Substitutions in a minibinder modelled against CcmA

A lone phenylalanine stands out among the valines, glycines and polar residues of a largely strand-forming site on CcmA, a bacterial cell shape determination protein.

Target sequence: MFQKPAHIEQQNSSDEQHSRQHDDVETVVGPSVHVEGDFSSEGNILVKGVVSGNVKTSKLFTSEKGSRVLASVKASNAVVSGAIKGDVKIDERLELTKSAQVLGDIECGVLVVEAGALIKGKVVMKGIEIEDPKAEKKGLMRGMVKDEEKKEKNLL

Starting sequence of the 92-residue binder: DEIYKKFIEKMKGKKGDMAYAYSEGDTIRLAIKPYKKSRKDFNYFRLQAPREDIRSLIRILRNFLKNPDFSEDIKELIRLLIRRLEEILKEQ

Modelled complex:
């Protein structure tokens, strides 16, 4: 009698296994591992433990809940579920899951923030196409006001 | 009987750079440092993990061998560190 088959659990395990087979070259910092210094890889980086200094990859940076990254992070894409203290520069997509905490400035192409994630710092994203009409008018008005002030000084 | 002896291992590279592997209690620590004294303290990296997690250290070091930013002199020190960690695993 197989009333609740492991199919659901096997499907979930298959999805997790598929996600884990992201790249042939993958660096994993285990939960008890501490790395200090310039930590870089040409492949994906998965942090479960502690990393300090600088972190760089040309591919995906992932941090798990409970990880602590006391470092500047540079990557093409990132999924953050742990804590980061440092600046985060992602070329394309940065995803902060519900447990993420970032203390530092963020620069990315696309930012996805789940409810519950925390950020303290500046966030800059590329692609703003809205012109600032106040900045253009301020420049023109600043020149015009300067001319009017000069005329006023010459009155009498 | 699970208390491991404290040790310090030093390995000298051809260009005078040094590799260190040592234990402090149950923690294994690794470092590569320039041999020449400089104004900056410079480590190419520093790793640490519990002794039972030495395989994680070896995995990280093997990924460092694929990093083109490390010179062949540094990669040779990394290979020595890997070999030493593998020997420690066999002593268990």
């Amino acid at each position: 009698m197989f009333q609740k088959p492991a199919h659901i659990e096997q499907q979930n395990s298959s999805d997790e296994q598929h996600s884990r087979q992201h790249d042939d070259v993958e660096t994993v910092v285990g939960p008890s591992v501490h790395v200090e210094g310039d930590f870089s890889s040409e492949g994906n980086i998965l942090v479960k433990g502690v990393v300090s200094g600088n972190v760089k990859t040309s591919k995906l940076f992932t941090s798990e809940k409970g990880s602590r990254v006391l470092a500047s992070v540079k990557a093409s894409n990132a999924v953050v579920s742990g804590a980061i203290k440092g600046d985060v520069k992602i070329d394309e997509r940065l995803e902060l899951t519900k447990s993420a905490q970032v203390l530092g400035d963020i620069e990315c192409g696309v930012l996805v923030v789940e409810a519950g994630a925390l950020i303290k710092g500046k966030v800059v994203m590329k692609g703003i196409e809205i012109e600032d009409p106040k900045a253009e008018k301020k420049g023109l008005m600043r020149g015009m006001v300067k001319d009017e002030e000069k005329k006023e000084k010459n009155l009498l | 009987d699970e208390i491991y002896k404290k040790f310090i291992e030093k390995m000298k590279g051809k260009k005078g750079d040094m590799a260190y592997a040592y234990s402090e209690g149950d923690t294994i620590r690794l470092a590569i440092k320039p041999y020449k004294k400089s104004r900056k303290d410079f480590n190419y990296f520093r790793l640490q993990a519990p002794r039972e997690d030495i395989r994680s250290l070896i995995r990280i070091l093997r990924n460092f061998l694929k990093n083109p930013d490390f010179s062949e002199d540094i990669k040779e020190l990394i290979r020595l560190l890997i070999r030493r960690l593998e020997e420690i695993l066999k002593e268990q």

All structures were computed, and every statement about binding is a prediction from a modelled interface, not a measurement. The starting design could not be placed reliably on the target. Each mutant was compared with the parent sequence, meaning the best design up to that point. Substitutions always refer to the binder.

Following Arg46Asn in the third strand and Phe64Leu in the second helix, the complex showed impaired predicted binding. Neither parent nor mutant had a reliable placement, so no contact could explain the difference.

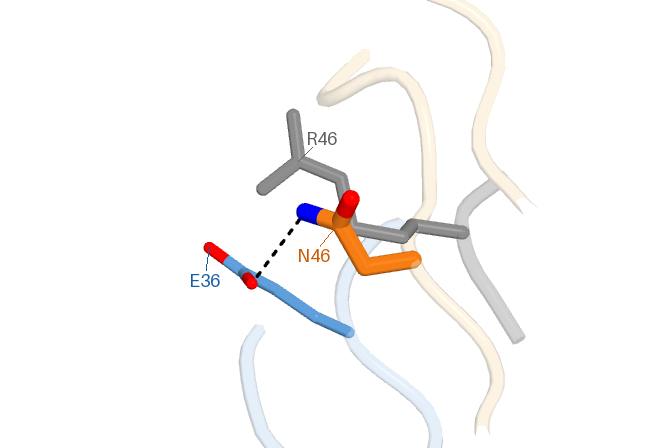
Arg46Asn near target Glu36, with the old side chain gray, the new one orange and target residues blue. The close-ups each come from a single predicted structure, whose polar contacts are dashed; the text goes by what most predictions agree on, which may be fewer bonds.

The Asn63Thr and Lys66Arg changes, both in the second helix, helped predicted binding and were carried forward. A defined complex now emerged, in which Thr63 lay against target Thr27 and hydrogen-bonded to it, while Arg66 only grazed target Glu42. Threonine offers both a hydroxyl and a methyl group, plausibly suiting its partner, although neither substitution was tested alone.

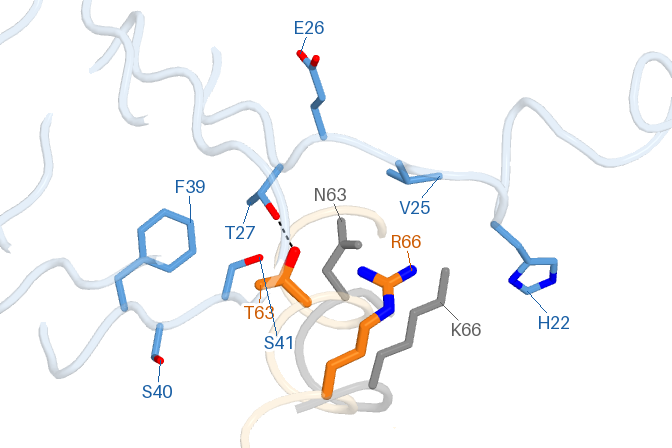
Asn63Thr and Lys66Arg with target Glu26, Thr27, Phe39 and Ser41.

Phe42Asp, in a loop, and Gln48Tyr, in the third strand, were expected to weaken the complex. Phe42 had made no persistent contact, but Gln48 had rested against target His34 and paired with its backbone. The mutant had no dependable placement, and either substitution could have been responsible.

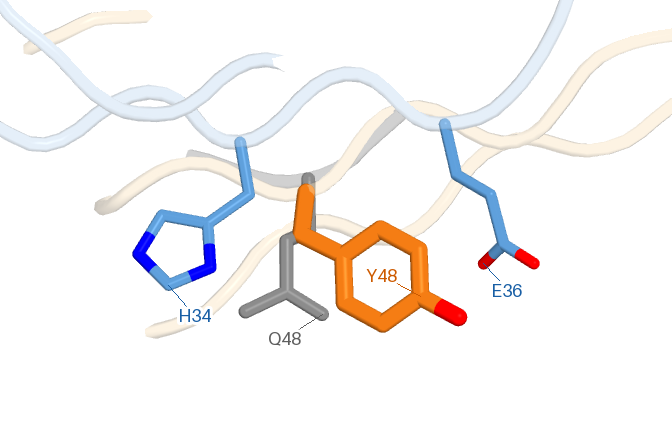
Gln48Tyr laid onto the parent's pose, beside target His34 and Glu36.

The predicted effect of Leu47Ile in the third strand and Arg59Thr in the second helix was stronger binding, and both were retained. Residue 47 kept its contact with target Val35, and residue 59 had no consistent partner before or after. The binder shifted, however, bringing its Ile60 against Val35 as well. This added hydrophobic contact may account for the gain.

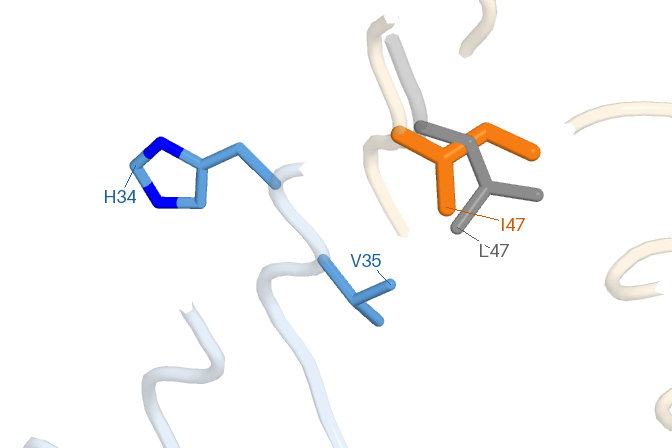
Leu47Ile beside target His34 and Val35.

The next mutant combined Tyr44Phe, in a loop, with Ile47Val. It was predicted to bind less well. The faint contacts of residue 44 moved from target Gly37 and Asp38 to Glu36 and Gly37, while Val47 still met target Val35. Losing a hydroxyl or a methylene group may have mattered, but the contacts gave no clear explanation.

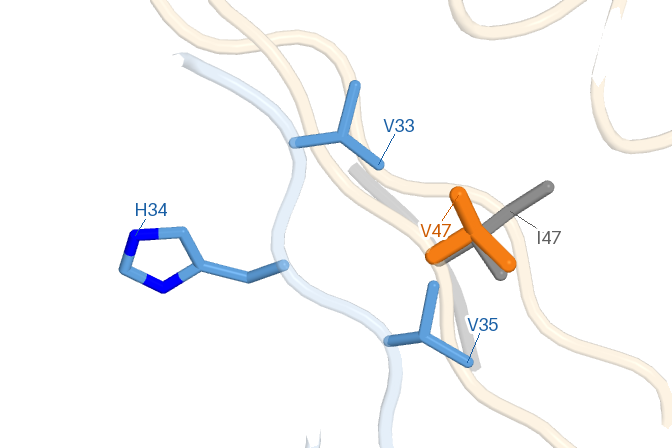
Ile47Val with target Val33, His34 and Val35.

Following Tyr44Met and Arg46Ile, modelled binding was severely impaired. Tyr44 had only brushed the target, whereas Arg46 had lain against target Glu36, forming both a backbone hydrogen bond and a salt bridge. Isoleucine cannot supply that charge, but the failure to find a reliable placement could not be assigned to either substitution alone.

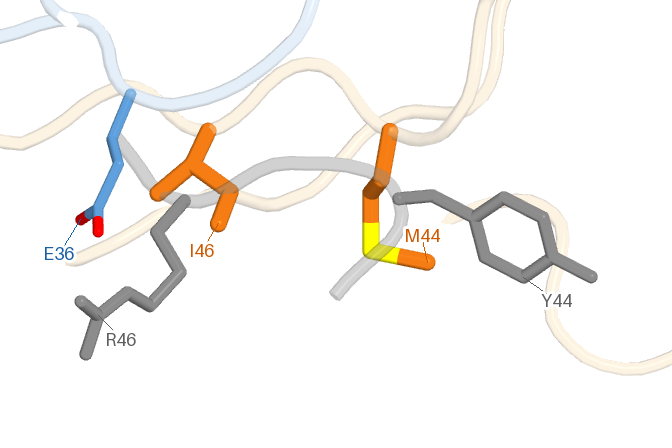
Arg46Ile and Tyr44Met near target Glu36.

The Arg46Ile and Gln48Arg changes greatly hurt predicted binding. The parent's residues had paired with the backbones of target Glu36 and His34, respectively, joining binder and target strand to strand. With both side chains replaced and the salt bridge removed, no credible complex was obtained.

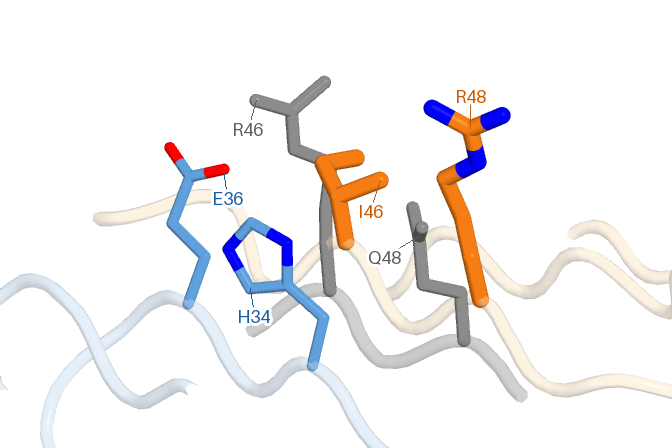
Gln48Arg and Arg46Ile laid onto the parent's pose, beside target His34 and Glu36.

Thr63Gln and Phe64Arg were expected to weaken the complex considerably. Thr63 had hydrogen-bonded to target Thr27, and Phe64 had leaned on target Phe39. The mutant could not be placed with confidence, perhaps because glutamine was too long or because a charged side chain made a poor partner for the aromatic ring.

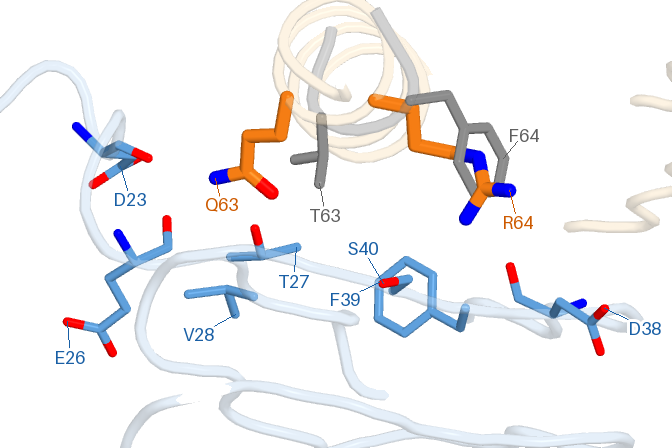
Thr63Gln and Phe64Arg laid onto the parent's pose, with target Thr27, Asp38 and Phe39.

The computed effect of Phe45Met and Ala49Asn, both in the third strand, was much weaker predicted binding. Phe45 had just reached target Glu36, and Ala49 had sat against target Val33. No reliable arrangement remained. A larger, polar asparagine may have fitted poorly beside the valine, or the strand may have needed the phenylalanine's bulk.

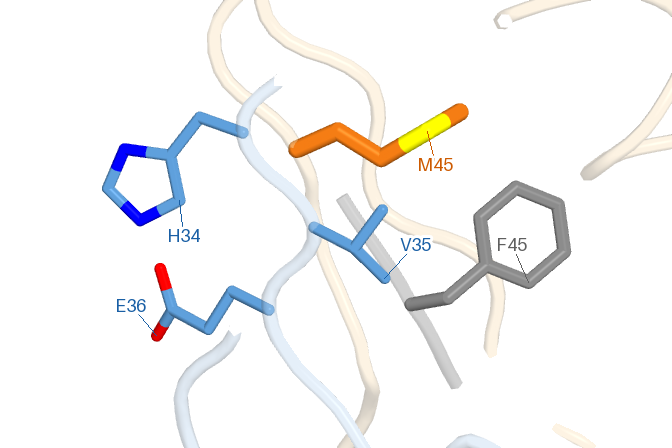
Phe45Met laid onto the parent's pose, with target His34, Val35 and Glu36.

Another mutant carried Arg46His and Arg66Asn. Its predicted binding was far poorer. His46 preserved the backbone hydrogen bond to target Glu36 but lost the salt bridge and close packing. Residue 66 traded a marginal contact with target Thr27 for one with Glu42, and binder Ile60 left target Val35. Backbone pairing alone seemed unable to offset these losses.

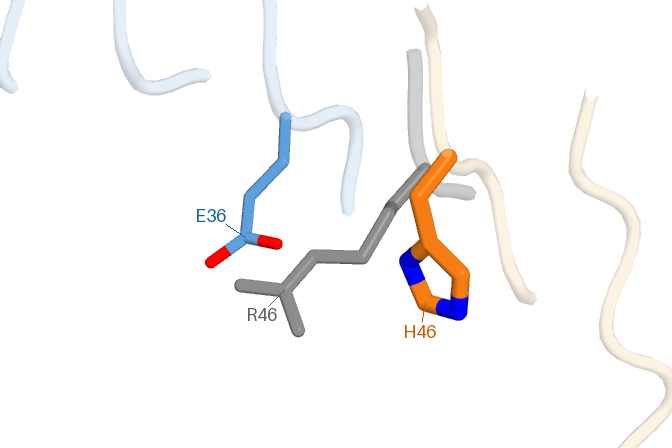
Arg46His beside target Glu36.

Following Pro50Phe at the end of the third strand and Asp53Ile in the next loop, computed binding fell sharply. Pro50 had rested on target Ser32, and Asp53 had skimmed Ser32 and Val33. The mutant's position was uncertain, possibly because two bulky hydrophobic groups were ill suited to the surroundings of a small, polar serine.

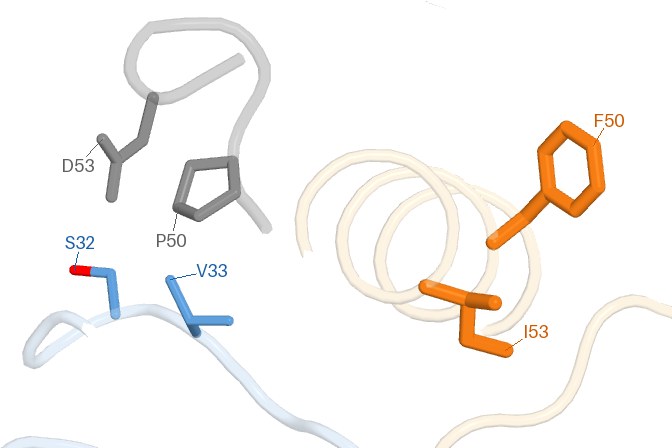
Asp53Ile and Pro50Phe laid onto the parent's pose, with target Ser32 and Val33.

The Phe45Ala and Ile47Met changes markedly hurt predicted binding. Phe45's light contact with target Glu36 and Ile47's packing against target Val35 gave way to an unresolved interface. Both mutants lacking Phe45 had now fared badly, hinting at a structural role, although each carried a second substitution.

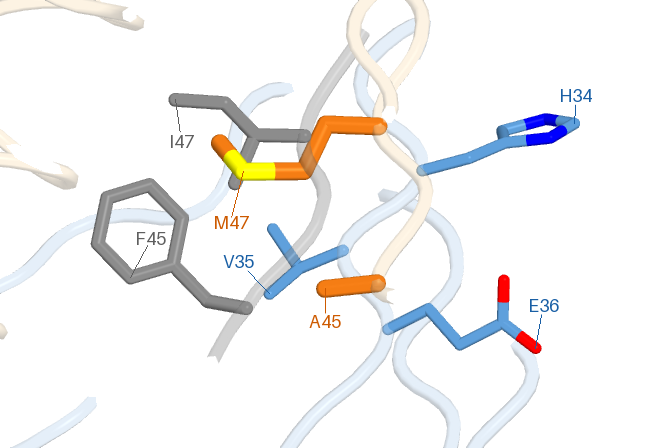
Ile47Met and Phe45Ala with target His34, Val35 and Glu36.

Ile47Leu and Ala49Leu were expected to weaken the complex greatly. The original side chains had met target Val35 and Val33, respectively, but the mutant found no dependable position. Because leucine at 47 had contacted Val35 in an earlier parent, crowding at 49 was the likelier cause.

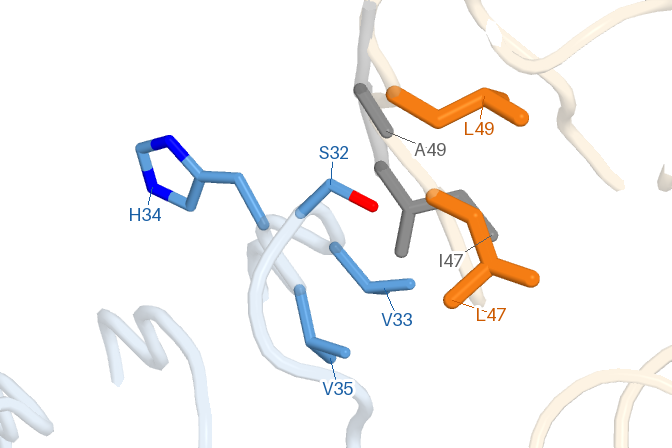
Ile47Leu and Ala49Leu with target Val33 and Val35.

The predicted effect of Gln48Arg and Pro50Leu was much stronger binding, and this mutant became the parent sequence. Arg48 kept the backbone pairing with target His34 and made a further hydrogen bond to it where glutamine had packed. Leu50 stayed against target Ser32 and added a hydrogen bond through its own backbone, plausibly because leucine has the amide hydrogen that proline lacks. Binder Asp53 now hydrogen-bonded to Ser32 and contacted target Gly30. These gains apparently outweighed the lost packing of binder Ile60 with Val35 and of binder Thr63 with Thr27.

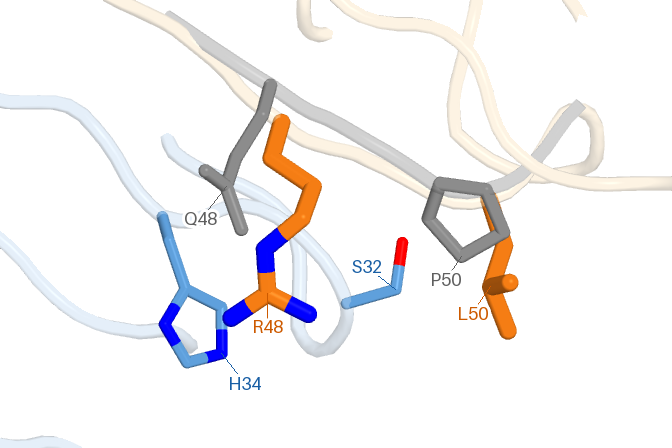
Gln48Arg and Pro50Leu with target Ser32 and His34.

Phe64Val and Arg66Ile were then combined. They were predicted to reduce binding substantially. Phe64 had contacted target Phe39, whereas Arg66 had no lasting partner in this parent. The mutant lacked a trustworthy placement, consistent with valine being too short to reach the ring, although an effect of Ile66 could not be excluded.

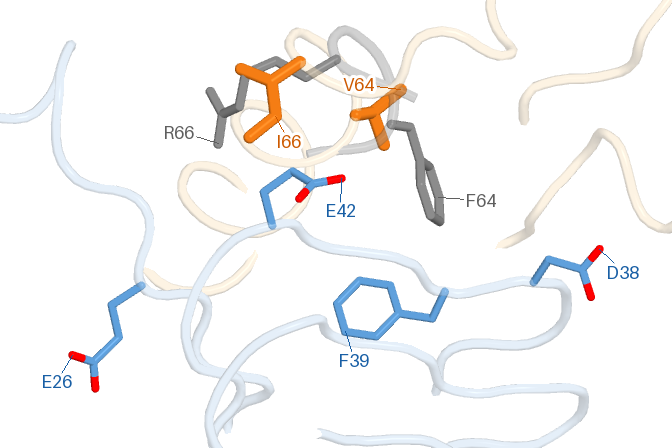
Arg66Ile and Phe64Val with target Glu26, Phe39 and Glu42.

Following Lys14Ser, in a loop, and Arg46Ile, the complex showed improved predicted binding, and both were kept. Residue 14 made no regular target contact in either form. Ile46 gave up the salt bridge to target Glu36 but retained the backbone hydrogen bond and nestled against that residue. Binder Phe42 gained contacts with target Gly37 and Gly53, and binder Phe45 with Gly37, while binder Leu57 left target Val33. The salt bridge was thus dispensable here. Arg46Ile had appeared in two much poorer mutants, so its effect probably depended on the surrounding sequence.

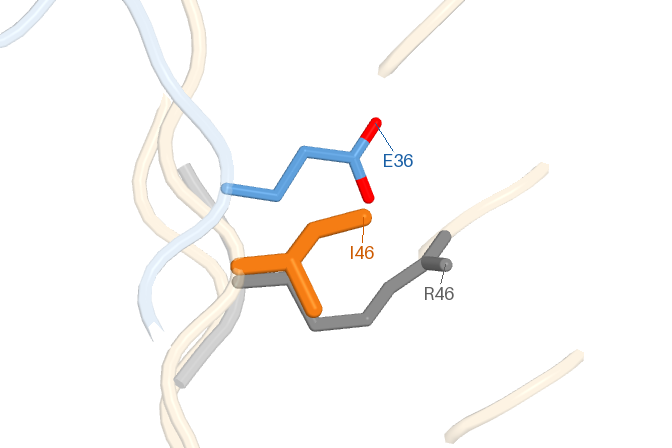
Arg46Ile beside target Glu36.

This last mutant was the best design, with a confidently modelled interface and far better predicted binding than the start. It carried Lys14Ser, Arg46Ile, Leu47Ile, Gln48Arg, Pro50Leu, Arg59Thr, Asn63Thr and Lys66Arg.

Final sequence: DEIYKKFIEKMKGSKGDMAYAYSEGDTIRLAIKPYKKSRKDFNYFIIRALREDIRSLITILRTFLRNPDFSEDIKELIRLLIRRLEEILKEQ

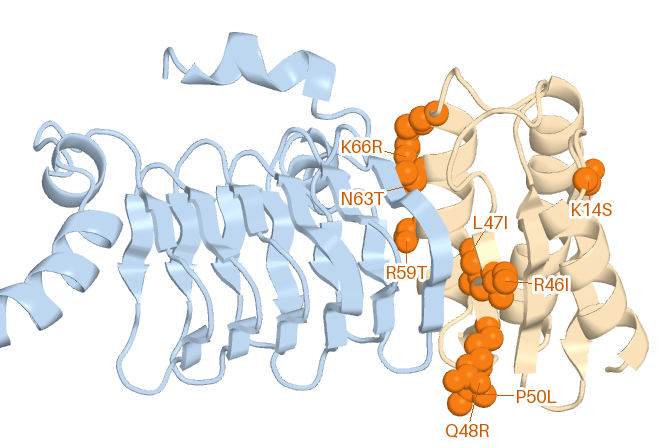
The final complex, with the target pale blue, the binder pale orange and side chains differing from the start as orange spheres.

Overall, the predictions favored a binder strand running alongside target residues 32 to 36, with backbone hydrogen bonds from Ile46 to Glu36, Arg48 to His34 and Leu50 to Ser32. The preferred side chains were a branched hydrophobic one at 47 against target Val35, a long hydrogen-bonding one at 48, leucine at 50, and a small polar one at 53 beside target Ser32. Binder Phe42 and Phe45 covered the region around target Gly37, and binder Tyr44 hydrogen-bonded to Glu36.

On the helix, the models favored hydrophobic Ile60 and Phe64 against target Phe39, small hydroxyl-bearing residues at 56, 59 and 63 along target Thr27 to Gly30, and Arg66 in a salt bridge with target Glu26. They disfavored mutants that enlarged Ala49, replaced Phe45 or Phe64, or put bulky hydrophobic groups at both 50 and 53. Since all substitutions were made in pairs, these preferences remained inferences for any single position.